Side-chain preferences of a minibinder against a Pseudomonas prophage protein

The site on this Pseudomonas prophage protein is mostly loop, with acidic side chains and exposed backbone mixed among a few hydrophobic residues. Covering it means displacing water from polar groups and compensating for the loss. The binder is a 73-residue, three-helix minibinder. All structures and effects described here are computed, and none is confirmed by experiment.

Target: MPEETVLIDSLPVHRDADGWWSHPDYLSEFDDEITEEQFNDWCKRHQVETKITYMESDVDADVFDAYMNDGQVDCSAWEIQQPTEPGWFILSINDAEDGPVCVWGRQVKP

Starting binder: LTIDEVIARLRGFLSAARTGDQWNRVFNATQKVMRKAEREGNDSPRIAAQLIELAAISWKRLKEAKAAERAAQ

Structure prediction before any mutation:
């Protein structure tokens, strides 16, 4: 049987009280951390490209430094900036080793 | 903030956390504080022990939550 591609649609983003959110379909088949190869394969199977934007780039340096150094788990002060190019929708607002990131998805035509 | 105030904050976040993602964020925040304390030489045995404890508890709860999520599928 031919394998069907499951496309990812944009959804309204409702950040929780601490400012986090994940698209329910984003990497949903994985239970643990994934490799770059698994991520690239996931993107290919769902025909999406990704772009990452960073809290570090969007807020004043003192706000970011306080987040990184003062035991914070709350990124709600981060006003995430939409990329200027059309078609980007949020896949994830998550914490990463080098600070909070927003992962954007955009549908890639076959 | 002093390191003792930061540790108190982390204990509060650990107490309030209820989901795997929340425990993961406490773990990450604790690791960031540990790295900063090491860089600054502010990691006395007492401070290091407290941060290690917080990291261990948050990691354990994270793994328990992940296991529960897998079982619910």
């Amino acid at each position: 049987m031919p394998e069907e591609t499951v496309l990812i649609d944009s959804l309204p983003v409702h950040r929780d009280a601490d400012g986090w959110w994940s698209h329910p379909d984003y990497l949903s088949e994985f239970d643990d951390e994934i490799t770059e190869e698994q991520f690239n394969d996931w993107c290919k199977r769902h025909q999406v490209e990704t772009k990452i934007t960073y809290m570090e780039s969007d807020v004043d340096a003192d706000v970011f430094d306080a987040y990184m150094n003062d035991g914070q788990v709350d990124c709600s002060a981060w006003e995430i900036q939409q990329p200027t190019e059309p078609g980007w929708f949020i896949l994830s607002i998550n914490d990463a080793e080098d600070g909070p990131v927003c992962v954007w998805g955009r549908q890639v035509k076959p | 903030l002093t390191i003792d105030e930061v540790i108190a904050r982390l204990r509060g976040f650990l107490s309030a956390a209820r989901t795997g993602d929340q425990w993961n964020r406490v773990f990450n925040a604790t690791q960031k504080v540990m790295r900063k304390a090491e860089r600054e030489g502010n990691d006395s045995p007492r401070i290091a022990a407290q941060l290690i404890e917080l990291a261990a508890i948050s990691w354990k709860r994270l793994k328990e939550a992940k296991a529960a999520e897998r079982a619910a599928q």

Each mutant is made from, and compared with, the baseline, the best design so far.

1. Lys32→Arg, in helix 2, is predicted to improve binding greatly. Both residues lie against target Met68 and form a salt bridge with Asp95, but arginine's broader guanidinium also hydrogen-bonds to the Ala96 backbone. Binder Asn28 gains a bond to Asp95 too. This richer network probably explains the gain, and Arg32 is carried forward.

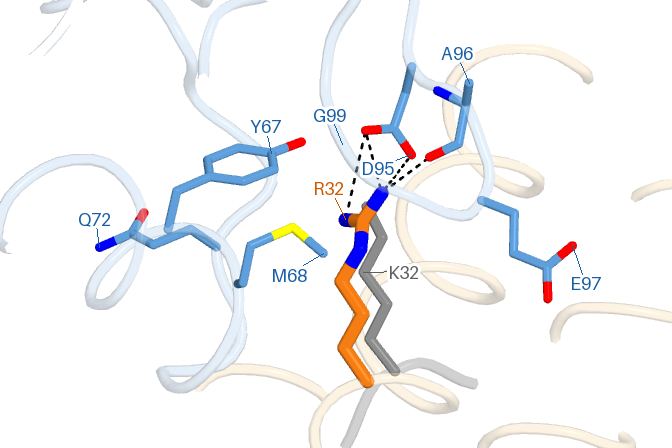
Lys32→Arg near target Met68, Asp95 and Ala96, with the old side chain gray, the new one orange and target residues blue. Only one of the repeated predictions is pictured each time, with dashes for its possible hydrogen bonds; a bond that most other predictions lack is treated as absent in the text.

2. Arg70→Lys, in helix 3, scores level with the baseline and is not kept. Lysine still touches target Asp31 but loses the salt bridge to target Asp32, suggesting that this bridge contributes little.

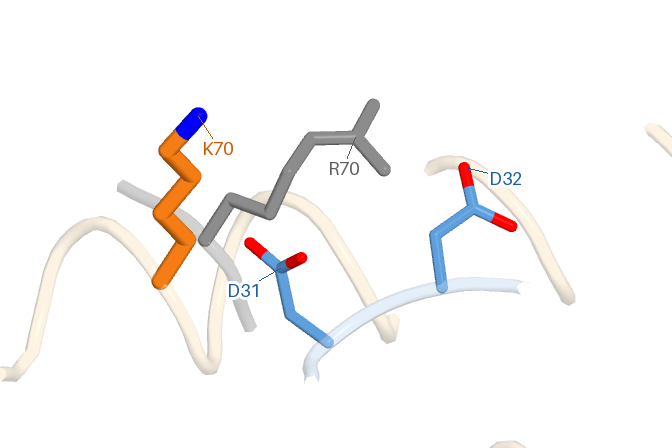
Arg70→Lys beside target Asp31 and Asp32.

3. Leu10→Val in helix 1, with Arg32→Pro, has a strongly negative predicted effect. The binder can no longer be placed reliably. Proline cannot make arginine's bonds and may distort helix 2, while valine may fall short of target Gly71, but their effects cannot be separated.

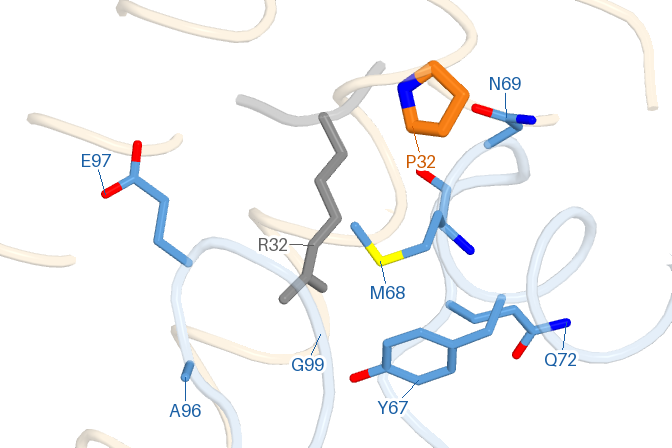
Arg32→Pro superposed on the baseline pose, near target Met68 and Ala96.

4. Val6→Ile with Ala49→Ser is computed to be favorable, and both enter the baseline. In helix 1, isoleucine rests against target Asp70 as valine does, perhaps more snugly with its extra carbon. Position 49 in helix 3 makes no persistent target contact either way, so Ile6 is the likelier contributor, though it is not tested alone.

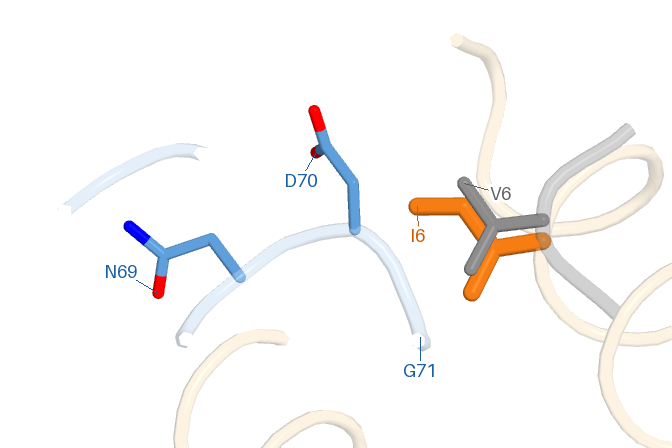
Val6→Ile beside target Asn69, Asp70 and Gly71.

5. With Arg9→Asn and Arg32→Asp, predicted affinity decreases sharply, and no dependable binding geometry emerges. In the baseline these arginines bond to the backbone of target Asp70 and Ala96, respectively. Removing two positive charges and putting a carboxylate near target Asp95 plausibly turns attraction into repulsion.

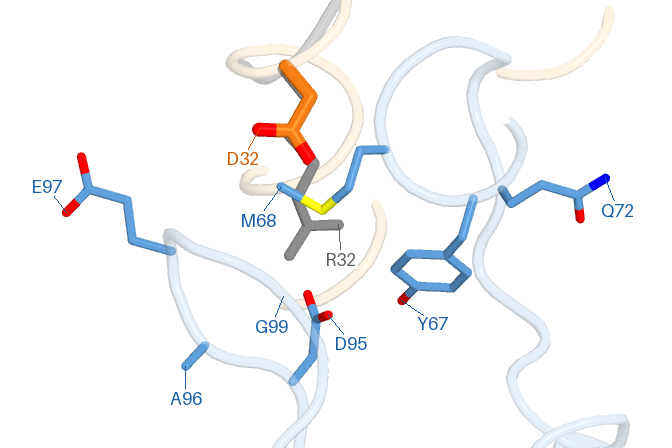
Arg32→Asp superposed on the baseline pose, near target Asp95 and Glu97.

6. Arg70→Lys, now on the updated baseline, is again neutral in the prediction and is left out. This time lysine pairs with target Asp31 in place of target Asp32, so the choice of acidic partner seems unimportant.

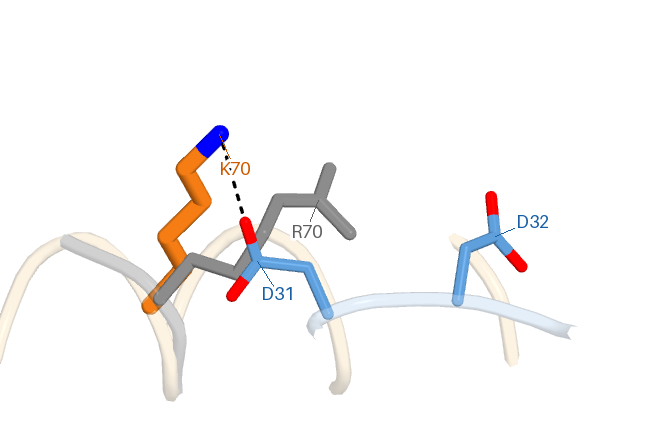
Arg70→Lys with target Asp31 and Asp32.

7. Ile6→Tyr scores far below the baseline. Tyrosine keeps the contact with target Asp70 and even adds a hydrogen bond to it. The contacts do not explain the loss, although the ring may be too bulky here.

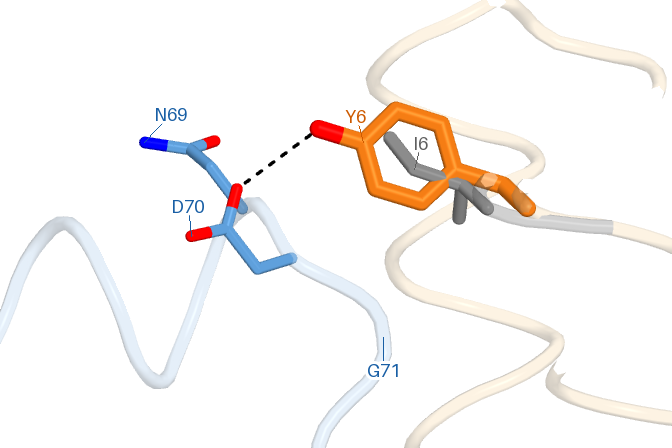
Ile6→Tyr beside target Asn69, Asp70 and Gly71.

8. Arg32→Ala is predicted to impair binding severely, leaving the binder's placement uncertain. A methyl group cannot reproduce arginine's bonds to target Asp95 and Ala96. Since alanine suits a helix well, the missing side chain is a likelier cause than a damaged fold.

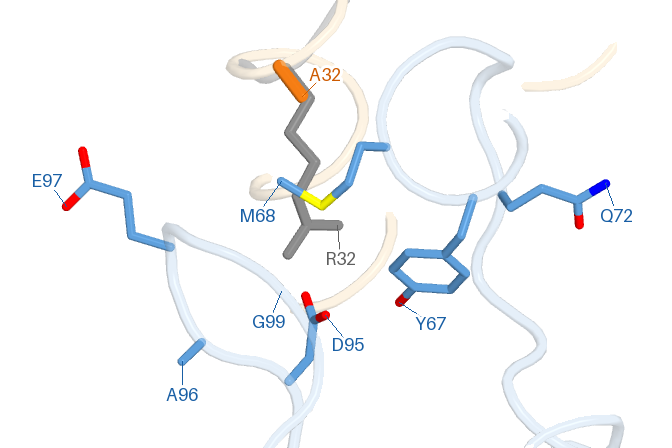
Arg32→Ala superposed on the baseline pose, near target Met68, Asp95 and Ala96.

9. Ile6→Asn is computed to be highly unfavorable. Asparagine adds hydrogen bonds to target Asp70 and the Gly71 backbone, but binder Arg9 shifts its backbone bond from Asp70 to Gly71, and binder Lys36 leaves target Asn69. The new bonds may not repay the cost of desolvating an amide and rearranging its neighbors.

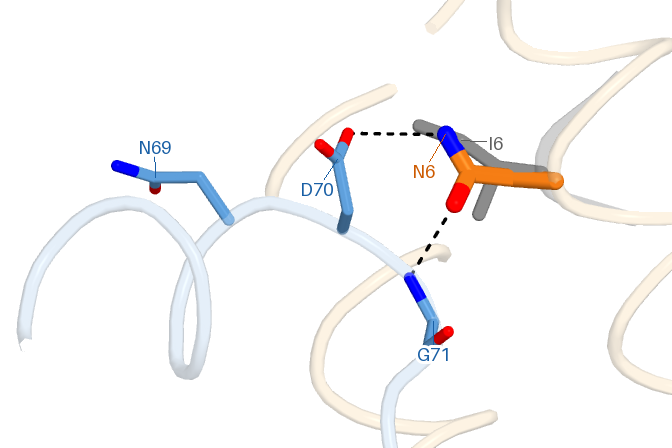
Ile6→Asn near target Asn69, Asp70 and Gly71.

10. For Phe13→Trp in helix 1 with Ala29→Gln in helix 2, the predicted effect is strongly negative. Tryptophan retains target Val73, reaches Asp18 and bonds to the Gly71 backbone. Glutamine trades alanine's contact with Gly71 for bonds to the target backbone at Tyr67 and Gln72. Contacts multiply, yet either larger residue could be crowding the loop.

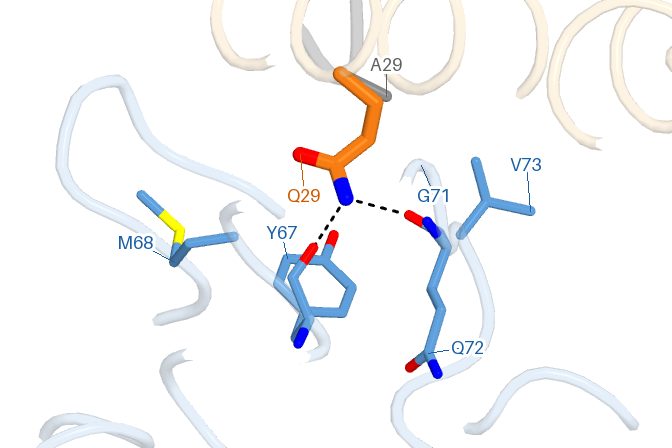
Ala29→Gln among target Tyr67, Gly71 and Gln72.

11. Val33→Asp, in helix 2, decreases predicted affinity steeply. Valine only grazes target Asn69 and Gly71, whereas aspartate hydrogen-bonds to the Gly71 backbone. One bond is probably poor compensation for partly burying a negative charge against an acidic surface.

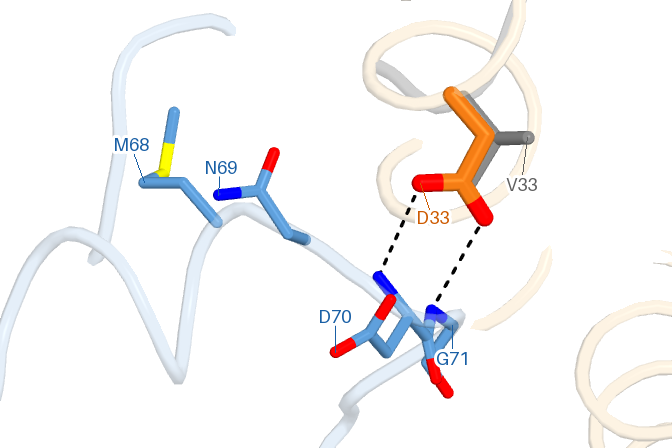
Val33→Asp near target Asn69, Asp70 and Gly71.

12. Lys63→Gln with Arg70→Leu, both in helix 3, leaves predicted affinity about unchanged, and neither is retained. Position 63 has no stable target contact before or after. Leucine just brushes target Asp31 and loses the bridge to target Asp32, which binder Lys66 takes over, possibly compensating.

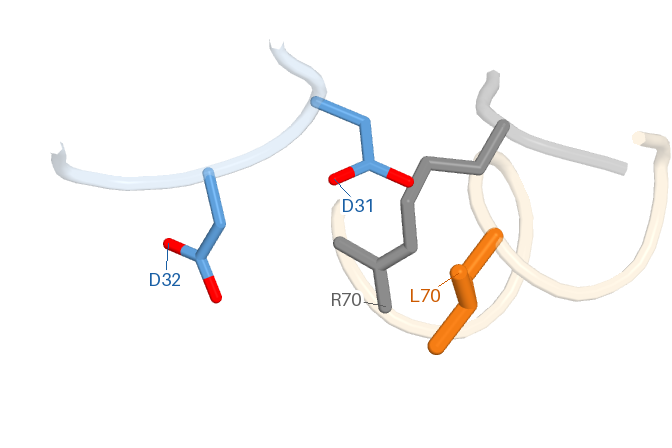
Arg70→Leu beside target Asp31 and Asp32.

13. Lys36→Tyr, in helix 2, scores on a par with the baseline, which stands. Both side chains lean on target Asn69, so this contact apparently needs no positive charge.

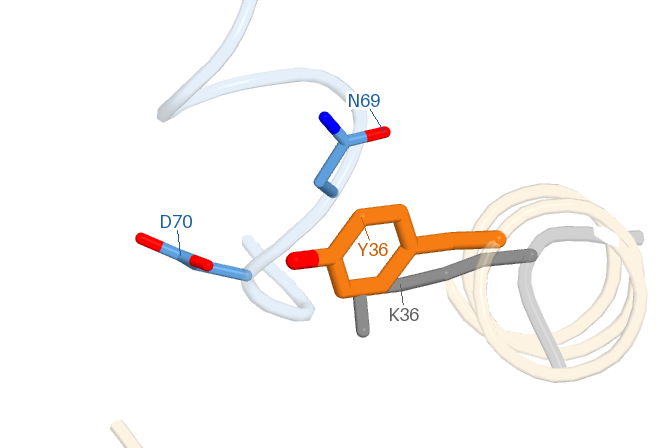
Lys36→Tyr beside target Asn69 and Asp70.

14. Arg25→Val, in helix 2, is computed to be neutral and is not adopted. Valine meets the same target residues, Trp20, Val73 and Asp95. Among several shifts elsewhere, binder Asn28 and Arg39 lose hydrogen bonds to the target while binder Asp21 and Asn24 gain them, so the changes may cancel.

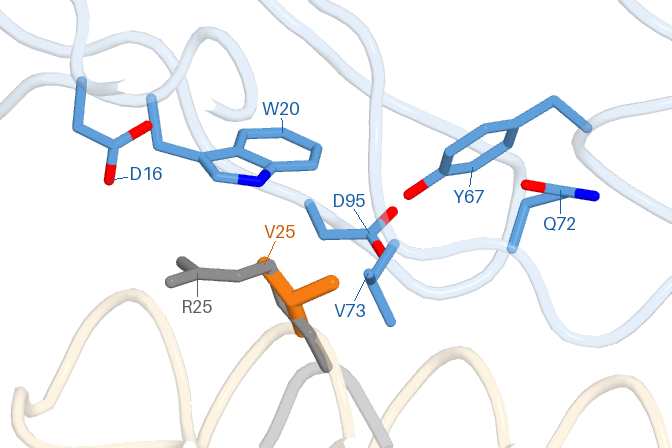
Arg25→Val near target Trp20, Val73 and Asp95.

15. Leu10→Asn is predicted to impair binding. Both residues contact target Gly71, so the difference may lie in polarity: leucine probably makes a better cover for glycine than an amide that needs hydrogen-bond partners.

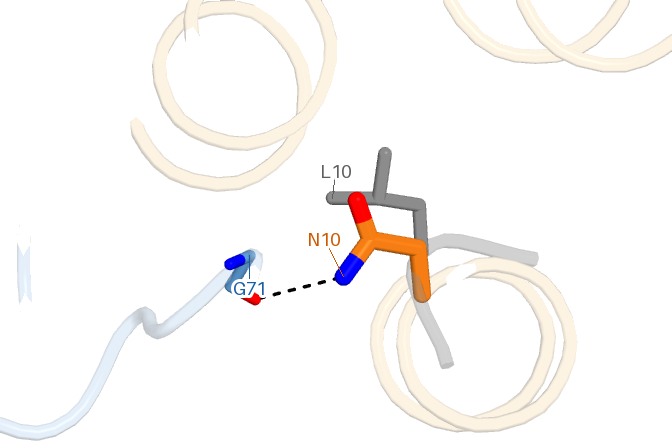
Leu10→Asn beside target Gly71.

16. Phe13→Asn increases predicted affinity and joins the baseline. Asparagine preserves the contact with target Val73 and adds a hydrogen bond to the Gly71 backbone, while binder Arg9 settles against target Gly71 and Gln72. A compact amide seems to satisfy the backbone while leaving room for that arginine.

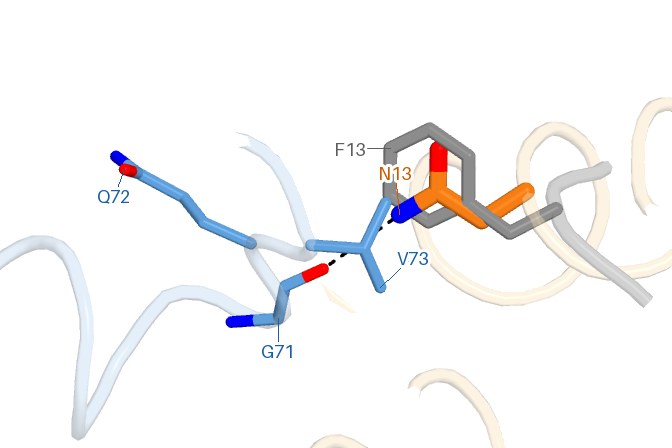
Phe13→Asn near target Gly71, Gln72 and Val73.

17. Ile6→Tyr with Lys36→Asn scores far below the new baseline. Tyrosine again bonds to target Asp70 and asparagine still meets Asn69, but binder Leu1 and Arg39 lose their respective contacts with those residues. Tyrosine is the main suspect, given its effect alone in mutant 7.

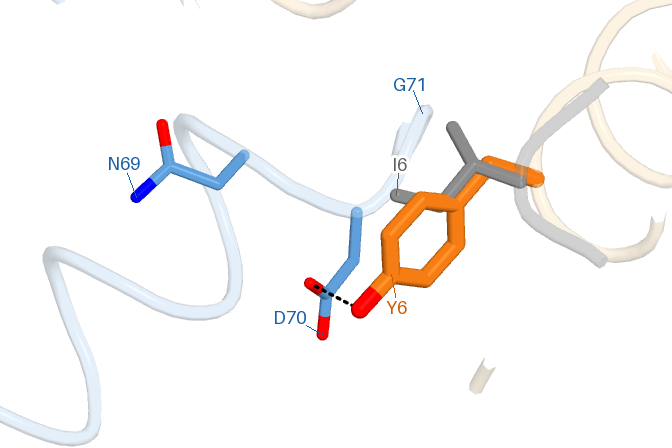
Ile6→Tyr with target Asn69, Asp70 and Gly71.

18. Asn13→Glu with Arg25→Gln has a large negative predicted effect. Glutamate keeps target Val73 but loses the Gly71 bond. Glutamine bonds to target Trp20 and gives up Asp95, as does binder Asn28. A new salt bridge from binder Arg35 to target Glu97 does not rescue the pair, whose shift toward negative charge probably suits this site poorly.

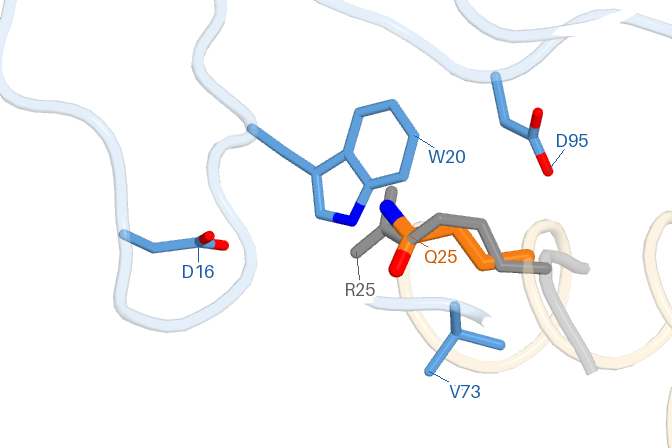
Arg25→Gln near target Trp20, Val73 and Asp95.

19. Asn13→Trp with Lys36→Leu is computed to be very unfavorable. Both positions keep their contacts, but binder Arg9 no longer lies against target Gly71 and Gln72, and binder Arg39 loses its bond to target Asn69. The indole may displace Arg9, though leucine could share the blame.

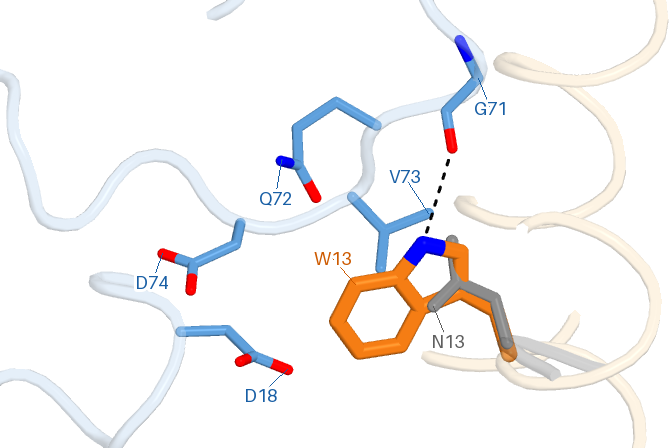
Asn13→Trp near target Gly71, Gln72 and Val73.

The best design is mutant 16, which carries Val6→Ile, Phe13→Asn, Lys32→Arg and Ala49→Ser. It scores far above the starting binder, and its interface is predicted with confidence.

Final binder: LTIDEIIARLRGNLSAARTGDQWNRVFNATQRVMRKAEREGNDSPRIASQLIELAAISWKRLKEAKAAERAAQ

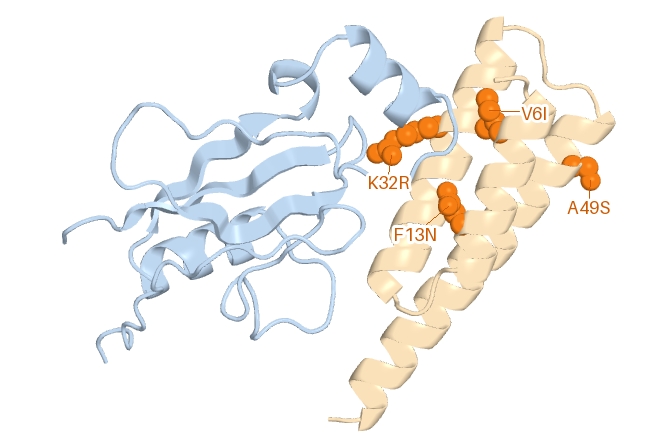
The final complex, with the target pale blue, the binder pale orange and side chains that differ from the start as orange spheres.

The predictions favor a binder anchored by arginine at position 32, which engages target Met68, Asp95 and the Ala96 backbone together, supported by binder Asn28. Against the target loop from Asp70 to Val73, they favor aliphatic residues at binder positions 6 and 10 and a compact hydrogen-bonding asparagine at 13, with Arg9 alongside bonding to the target backbone. Binder positions 25, 36 and 70 appear more tolerant, accepting valine, tyrosine and lysine, respectively.

The predictions disfavor losing Arg32, placing tyrosine at 6, placing asparagine at 6 or 10, and introducing aspartate at 33. Paired mutations also caution, less directly, against bulk at 13 or 29 and an acid at 13. On this target, an extra hydrogen bond appears to help only when the side chain making it also fits in size and charge.